Designing an antibody against Maeo_1037

An arginine sits beside a phenylalanine in a loop of our target, the UPF0179 protein Maeo_1037 from Methanococcus aeolicus. The structures and binding effects below, however plausible, are computed rather than measured.

Target: MDKRITLIGSKIAKTGNEFIYCGVLEECSECRFKKICHDGLIVGKRYRIVSVRSAKHPCIAYGDGVKVIEVEPSNNFTILIESKKALEGLTLSHSDIQCNNILCKYYNLCHSEGMPEKYKIMELHEKIKCPKGNSLIKATVSTIN

Starting antibody Fv: VH: QVQLQESGPGLVKPSQTLSLTCTVSGYSISEGYYWHWIRQHPGKGLEWIGSIYHTGSTDYNPSLKSLVTISADTSKNQFSLKLSSVTAADTAVYYCARVDFWSGYGDYFDYWGQGTTVTVSS VL: DIQMTQSPSSVSASVGDRVTITCKASQGISSWVAWYQQKPGKAPEPLIYYASTLESGVPSRFSGSGSGTDFTLTISSLQPEDFATYYCQQANDFPWTFGQGTKLEIK

Folding the sequences together gives this model.
Amino acid sequence: MDKRITLIGSKIAKTGNEFIYCGVLEECSECRFKKICHDGLIVGKRYRIVSVRSAKHPCIAYGDGVKVIEVEPSNNFTILIESKKALEGLTLSHSDIQCNNILCKYYNLCHSEGMPEKYKIMELHEKIKCPKGNSLIKATVSTIN
Amino acid sequence: QVQLQESGPGLVKPSQTLSLTCTVSGYSISEGYYWHWIRQHPGKGLEWIGSIYHTGSTDYNPSLKSLVTISADTSKNQFSLKLSSVTAADTAVYYCARVDFWSGYGDYFDYWGQGTTVTVSS
Amino acid sequence: DIQMTQSPSSVSASVGDRVTITCKASQGISSWVAWYQQKPGKAPEPLIYYASTLESGVPSRFSGSGSGTDFTLTISSLQPEDFATYYCQQANDFPWTFGQGTKLEIK
């Protein structure tokens, strides 16, 4: 497990939050924090925040400033997938579940932001009661990079 | 090389305002470091007072925040501490210090001034 | 506020001894700990940051360890110049707080 220190916007700097590192912004090319923000991170890789320090630092990209965080690679995460597609060990291409019910308690498991194009099913968990009647199962998946 | 030096009166009467200045040499305070005040009470540990970023943003120890003001004068390469309504409990050695955030390893104080003793007494 | 509790408050030791100083945080702080050495009449000087990383110029006989709440500074073979007061400091959350200090004295 390869922990890194970086900075992220203060509003999203919470332990347990995840993000995909998208690379150095053009605004950051001359920033004095460029090294701490970007060194050791891999473009396109998903990271989980494991520690947040409270001190804010100014940042061109974040109007409310940034906080120092520790991150680790997040290769495994939980999603809902159609039960008929769910077999441990399969690699699937991501497909959106057609649902716009933002009040659903499972909404974020159906509409994970930054979902990779392909993933491998590592473990299947319980089926859930979808309010729209979809046959969905909770799964731990691993990113394919 | 970076050097910090505290200056100000060594004796302050109760209820007055303690005013200290830190002069920085070998580095411009406008270059992105955080500048701190820390004090050490007689025979006791260290207490963080507060910090300032060169743009004027401050953070204060909540136990002191109604009494403390930290300011910077970039044209003199100085930052200052004002502590109002002092009592004998404010008698301490006062240090200014820098945090080097660019190393990526957080808020530890990499350069300290020599310290200046402030006594609050009638 | 995060309290940092050092132990022991003082220790008497001889040149060549191994000394261990501990610091306990009142809540989890990951590895956001620094250690300082302070000689009489001088400002504290950094030894270790991020729990285990030696500051430039610090002798290798100093080492730090720990994560979470329990942290240790170890001096593997005391030298005459190591007799001083040692402080831990958490850098996890405001306000920054220090341990009460450990005075290391010659026996």
């Amino acid at each position: 497990m390869d922990k890194r220190i970086t900075l992220i916007g203060s509003k999203i700097a919470k332990t347990g939050n995840e993000f995909i590192y998208c690379g150095v912004l053009e605004e950051c090319s001359e920033c004095r924090f460029k090294k701490i923000c970007h060194d050791g991170l891999i473009v396109g890789k998903r990271y989980r925040i494991v520690s947040v320090r409270s001190a804010k630092h100014p940042c061109i990209a974040y109007g409310d400033g940034v906080k120092v965080i520790e991150v680790e690679p997040s290769n495994n995460f939980t999603i809902l997938i159609e039960s008929k597609k769910a077999l441990e060990g399969l690699t699937l291409s991501h497909s959106d579940i057609q649902c716009n019910n933002i009040l659903c308690k499972y909404y974020n498991l159906c509409h994970s932001e930054g979902m990779p194009e392909k993933y491998k099913i590592m473990e299947l968990h319980e089926k859930i009661k979808c309010p729209k009647g979809n046959s969905l199962i909770k799964a731990t998946v691993s990113t394919i990079n | 090389q970076v050097q910090l030096q505290e200056s100000g009166p060594g004796l302050v009467k109760p209820s007055q305002t303690l005013s200290l200045t830190c002069t920085v040499s070998g580095y411009s305070i406008s270059e992105g470091y955080y500048w701190h005040w820390i004090r050490q009470h007689p025979g006791k540990g260290l207490e963080w007072i507060g910090s300032i970023y060169h743009t004027g943003s401050t953070d204060y120890n909540p136990s002191l925040k109604s009494l403390v003001t930290i300011s910077a004068d970039t044209s003199k390469n100085q930052f200052s501490l004002k502590l109002s309504s002092v009592t004998a409990a404010d008698t301490a050695v006062y240090y200014c210090a820098r945090v080097d955030f660019w190393s990526g390893y957080g808020d530890y104080f990499d350069y300290w001034g020599q310290g200046t003793t402030v006594t609050v007494s009638s | 506020d995060i309290q940092m509790t050092q132990s022991p408050s003082s220790v008497s030791a001889s040149v060549g001894d191994r000394v261990t100083i501990t610091c306990k945080a009142s809540q989890g702080i990951s590895s956001w700990v620094a250690w300082y050495q302070q000689k009489p009449g001088k400002a504290p000087e950094p030894l270790i940051y991020y729990a285990s990383t030696l500051e430039s110029g610090v002798p290798s006989r100093f080492s730090g360890s720990g994560s979470g709440t329990d942290f240790t500074l170890t001096i593997s073979s005391l030298q005459p110049e190591d007799f001083a007061t040692y402080y831990c400091q958490q850098a996890n959350d405001f306000p920054w707080t220090f341990g009460q200090g450990t005075k290391l004295e010659i026996k």

Antibody residues are marked VH or VL, and unmarked residues are the target's. Numbering is sequential along each chain. Each mutant is built on, and compared with, the best design so far: the incumbent.

1. Problem: The starting design has no reliable pose to read contacts from. How do VH Phe101 to Trp and VH Trp102 to Tyr (CDR-H3), with VL Ala34 to Asn (CDR-L1), look for binding? Solution: Probably poor; predicted binding seems to deteriorate. The pose stays uncertain, offering no explanation.

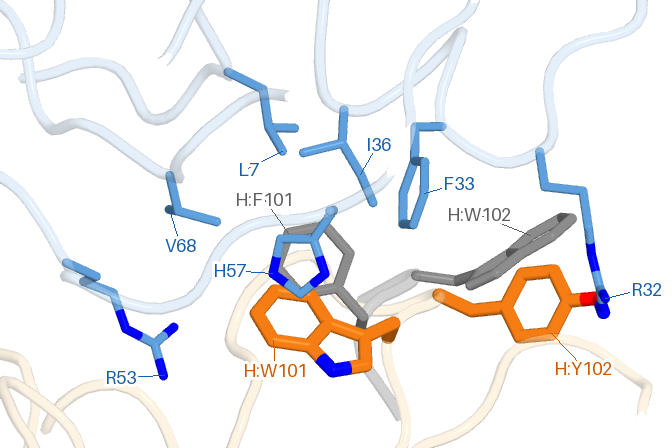
VH Phe101 to Trp and VH Trp102 to Tyr, with old side chains gray, new ones orange, and target residues including Phe33 and His57 blue. The close-ups each come from a single predicted structure, whose polar contacts are dashed; the description keeps to bonds found in a majority of the models.

2. Problem: Do VH Phe101 to Trp and VH Trp102 to Tyr, on their own, outperform the incumbent? Solution: No; the prediction is that they probably underperform. Reshuffling these aromatics still yields no dependable pose, and the starting design stays.

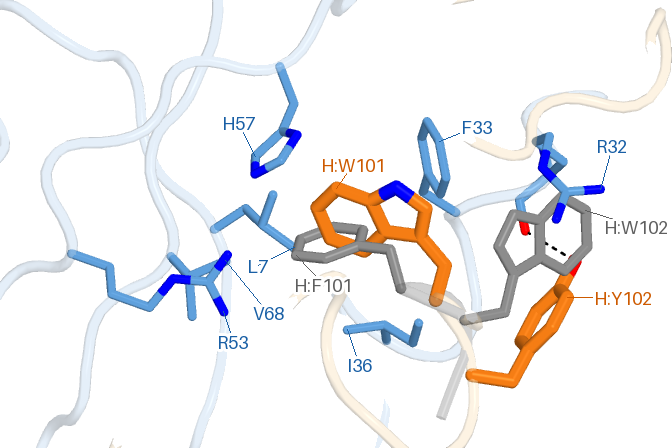
VH Phe101 to Trp and VH Trp102 to Tyr, near Phe33, Ile36 and His57.

3. Problem: Do VH His54 to Asp and VH Ser57 to Glu (CDR-H2) make binding worse? Solution: No, predicted binding is better, and this becomes the incumbent. A pose emerges in which VH Asp54 forms a salt bridge with Arg32, while VH Glu57 finds no lasting partner. Charge pairing may help, though neither replacement is tested alone.

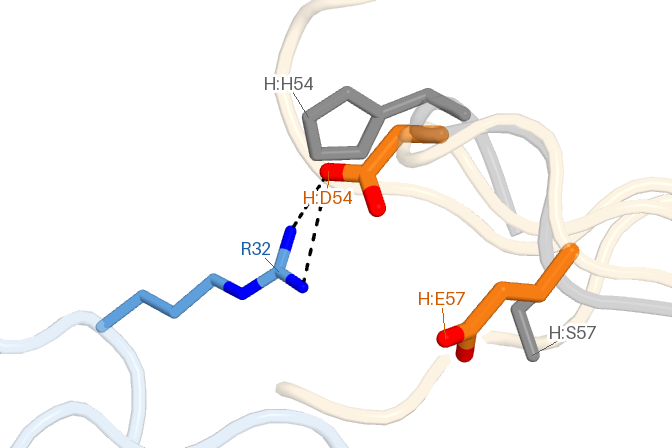
VH His54 to Asp and VH Ser57 to Glu, with Arg32.

4. Problem: VH Asp54 pairs with Arg32, and VL Ser31 (CDR-L1) grazes Glu70. Would I regret ordering VH Asp54 to His with VL Ser31 to Asp? Solution: Not really; predicted binding is about unchanged, and the incumbent stays. VH His54 loses the bridge, but VH Glu31 picks up Arg32. VL Asp31 pairs with Lys3 while sitting near the like-charged Glu70. Gains and losses plausibly cancel.

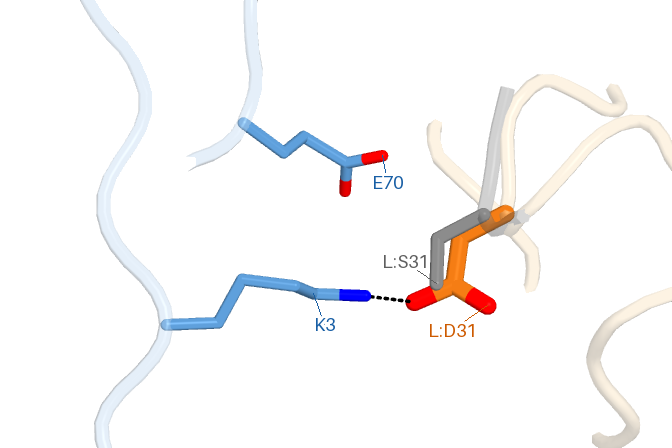
VL Ser31 to Asp, with Lys3 and Glu70.

5. Problem: VL Asn92 (CDR-L3) hydrogen-bonds to Ser54, backbone to backbone. How does VL Asn92 to Asp look? Solution: Poor; modelled binding deteriorates. The aspartate adds hydrogen bonds to Ser54 and Ala55, but VL Ser30 loses Glu70 and VL Trp32 leaves Ile5. Local gains apparently fail to repay the shifts elsewhere.

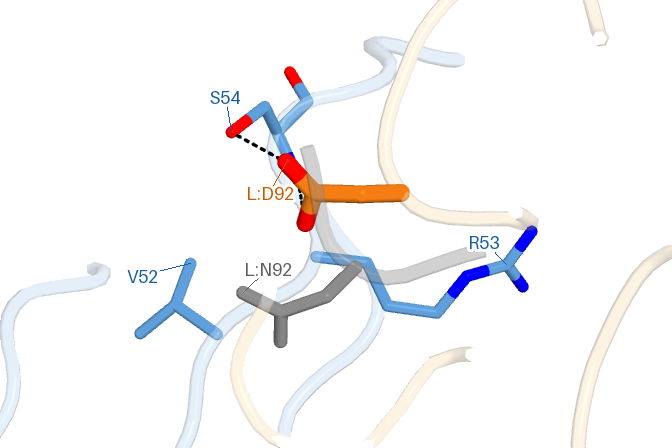
VL Asn92 to Asp, with Val52, Arg53 and Ser54.

6. Problem: VH Glu57 has no stable contact, while VL Phe94 (CDR-L3) rests on Ser54 and Ala55, its backbone bonding to Ser54. Does VH Glu57 to Ser with VL Phe94 to Tyr outperform the incumbent? Solution: Yes, by a wide predicted margin, and both are carried forward. VH Ser57 brushes Pro58, and VL Tyr94 lies against Ala55. Elsewhere, VH Tyr33 engages Arg32 and VH Tyr34 meets Phe33. Better seating of CDR-H1 may explain the gain, which neither replacement can claim alone.

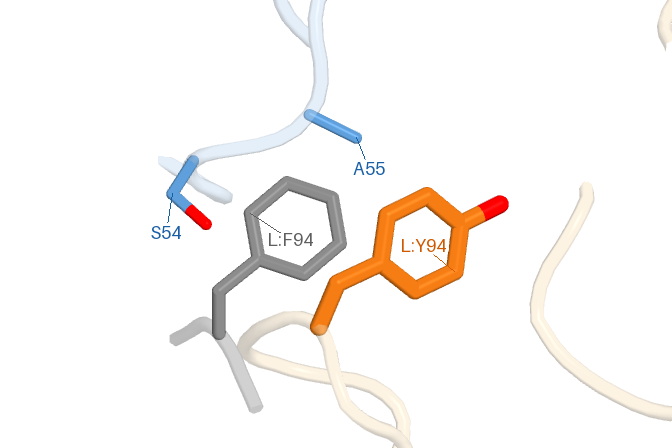
VL Phe94 to Tyr, with Ser54 and Ala55.

7. Problem: VH Tyr33 packs against and hydrogen-bonds to Arg32, and VH Tyr105 covers Ile5 and Ile36 while its backbone holds Arg53. VL Ser30 bonds to Glu70, and VL Trp96 grazes Arg53. Is binding worse with VH Tyr33 to Asp, VH Tyr105 to Phe, VL Ser30 to Tyr and VL Trp96 to Gln? Solution: Yes, it is predicted to be far worse. No reliable pose survives. Disturbing several contacts together may be too much, but the culprit is unknown.

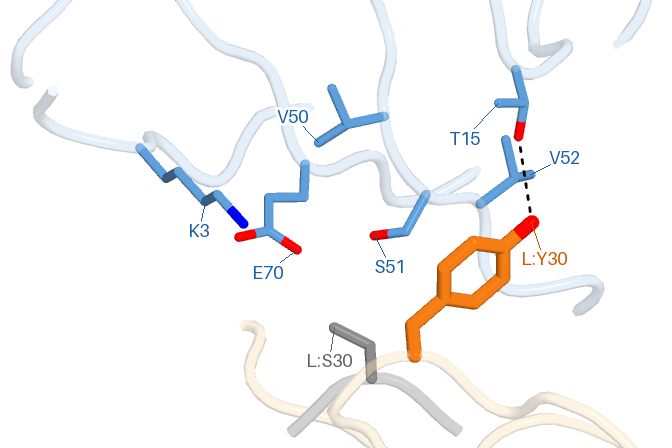
VL Ser30 to Tyr, near Lys3, Val52 and Glu70.

8. Problem: VH Tyr53 (CDR-H2) touches Phe33 and Pro58, VH Phe101 lies against Phe33, Ile36 and His57, and VL Asp93 (CDR-L3) hydrogen-bonds to Ser54. Would I regret VH Tyr53 to Leu, VH Phe101 to His and VL Asp93 to Leu? Solution: Probably; predicted binding gets far worse. VH Leu53 loses Phe33, VH His101 loses Ile36, and VL Leu93 gives up the hydrogen bond. Thinner hydrophobic packing and the missing bond could both contribute.

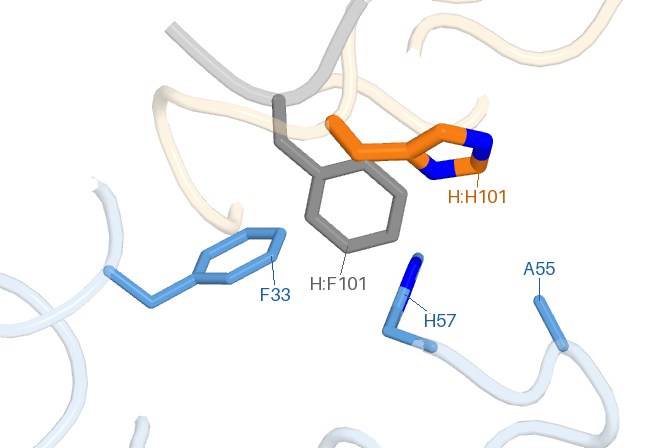
VH Phe101 to His, with Phe33, Ala55 and His57, the old binder overlaid on the new pose.

9. Problem: VH Ile29 (CDR-H1) and, by now, VH Asp54 lack stable contacts. VH Phe101 touches Phe33, Ile36 and His57, and VH Trp102 touches Arg32 and Lys35. How do VH Ile29 to Phe, VH Asp54 to Tyr, VH Phe101 to Trp and VH Trp102 to Glu look? Solution: Promising: computed binding improves, and all four enter the incumbent. VH Tyr54 leans on Arg32, and the larger VH Trp101 additionally reaches Val68. The other two hold no partner, while CDR-H1 gains backbone hydrogen bonds with Arg32. Broader aromatic packing is a plausible cause, but this mutant cannot apportion credit.

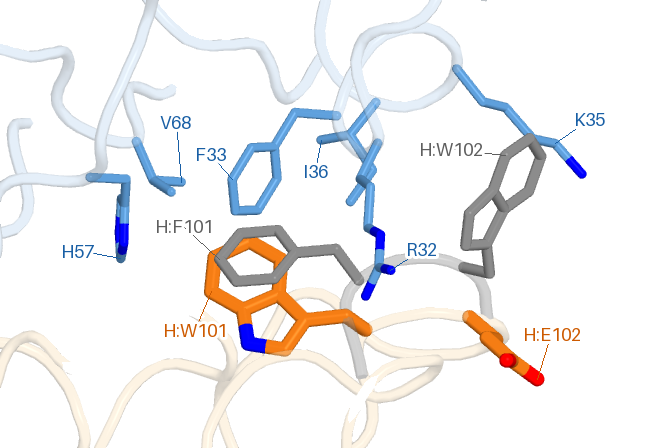
VH Phe101 to Trp and VH Trp102 to Glu, near Phe33, Ile36, His57 and Val68.

10. Problem: VH Phe29 has no lasting contact, and the backbone of VL Ala91 (CDR-L3) bonds to Arg53. Does VH Phe29 to Ile with VL Ala91 to Ser outperform the incumbent? Solution: No; predicted performance is on par, so neither is kept. Serine preserves the bond, presumably because it needs only the backbone.

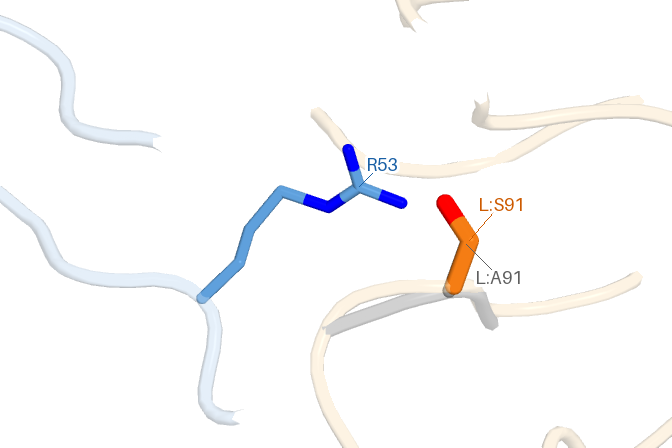
VL Ala91 to Ser, with Arg53.

11. Problem: The backbone of VH Gly106 (CDR-H3) also bonds to Arg53. Is VH Gly106 to Ser with VH Phe29 to Ile worse than the incumbent? Solution: Yes, far worse in the prediction. VH Ser106 merely brushes Arg53, VH Tyr53 leaves Phe33, and VH Tyr54 leaves Arg32. Mutant 10 tolerates VH Ile29, hinting that the loop needs glycine's small size or flexibility, although that replacement is not isolated.

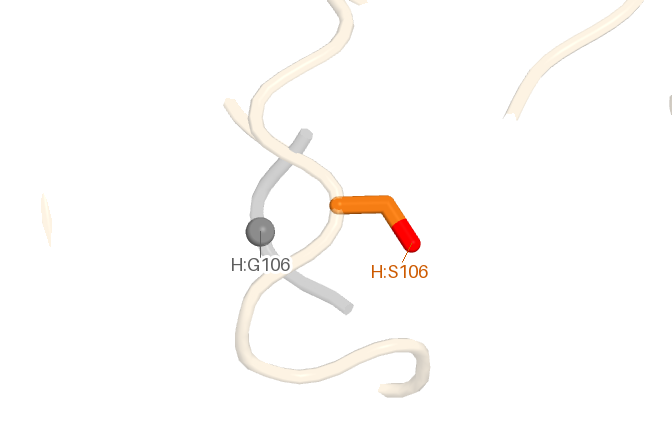
VH Gly106 to Ser, with no target residue near enough to draw.

12. Problem: VL Tyr50 (CDR-L2) lies against Ile5 and Glu70, hydrogen-bonding to the latter, and VL Asn92 holds the Ser54 backbone. Would I regret VL Tyr50 to Lys with VL Asn92 to Gln? Solution: Not really; expected binding is much the same, and the incumbent stays. Lysine trades packing for a salt bridge with Glu70, while glutamine keeps Ser54 and bonds to the Val52 backbone. The exchange appears roughly even.

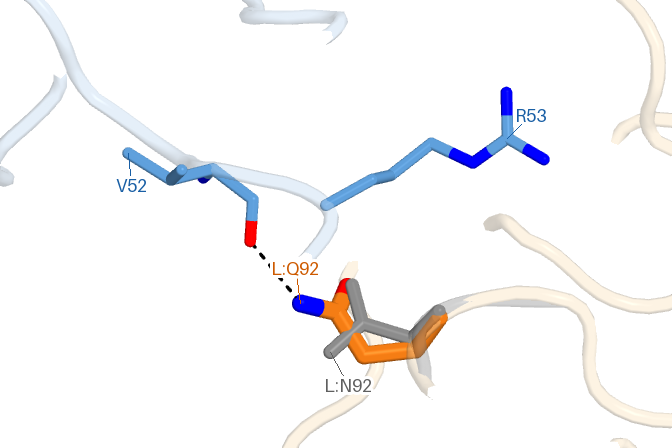
VL Asn92 to Gln, with Val52 and Arg53.

13. Problem: VH Tyr54 rests on Arg32. How does VH Tyr54 to Asp look? Solution: Poor; predicted binding deteriorates. The salt bridge of mutant 3 does not return, and VH Ser30 and VH Tyr33 lose contacts with Arg32. In this setting, the ring seems to position the arginine better than an opposite charge does.

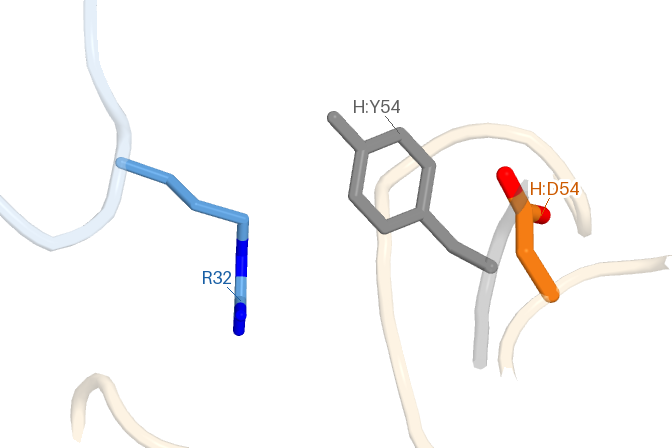
VH Tyr54 to Asp, with Arg32.

14. Problem: Neither VH Phe29 nor VH Thr55 (CDR-H2) consistently touches the target. Does VH Phe29 to Ile with VH Thr55 to Ser outperform the incumbent? Solution: No; computed performance is on par. Neither new residue engages the target, which probably explains the tie.

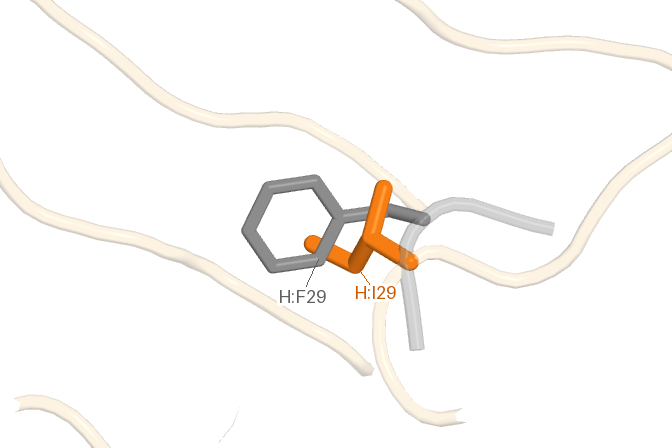
VH Phe29 to Ile, with no target residue near enough to draw.

The best design is mutant 9, which has a confidently modelled interface and is predicted to bind far better than the start. It carries VH Ile29 to Phe, VH His54 to Tyr, VH Phe101 to Trp, VH Trp102 to Glu and VL Phe94 to Tyr.

Final design: VH: QVQLQESGPGLVKPSQTLSLTCTVSGYSFSEGYYWHWIRQHPGKGLEWIGSIYYTGSTDYNPSLKSLVTISADTSKNQFSLKLSSVTAADTAVYYCARVDWESGYGDYFDYWGQGTTVTVSS VL: DIQMTQSPSSVSASVGDRVTITCKASQGISSWVAWYQQKPGKAPEPLIYYASTLESGVPSRFSGSGSGTDFTLTISSLQPEDFATYYCQQANDYPWTFGQGTKLEIK

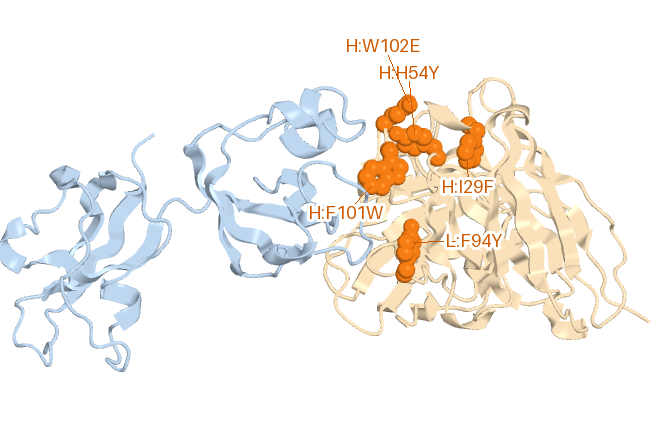
The final complex, target pale blue and binder pale orange, with side chains that differ from the start as orange spheres.

What does this target want? The predictions favor aromatics around Arg32 and the neighboring hydrophobic patch: VH Tyr33 and VH Tyr54 on Arg32, VH Tyr53 on Phe33 and Pro58, and VH Trp101 across Phe33, Ile36, His57 and Val68. Backbone hydrogen bonds tie CDR-H1 to Arg32, and VH Gly106 to Arg53. VL Trp32 and VL Tyr50 cover Ile5 and Glu70, and VL Tyr94 covers Ala55. Beside Ser54, the favored designs have a neutral amide at VL position 92 and a hydrogen-bonding VL Asp93.

The predictions argue against aspartate in place of VH Tyr54 or VL Asn92 and, less directly, against replacing VH Gly106 or shrinking several interface aromatics at once. A new salt bridge or hydrogen bond is no guarantee of better predicted binding, so check what the rest of the interface gives up for it.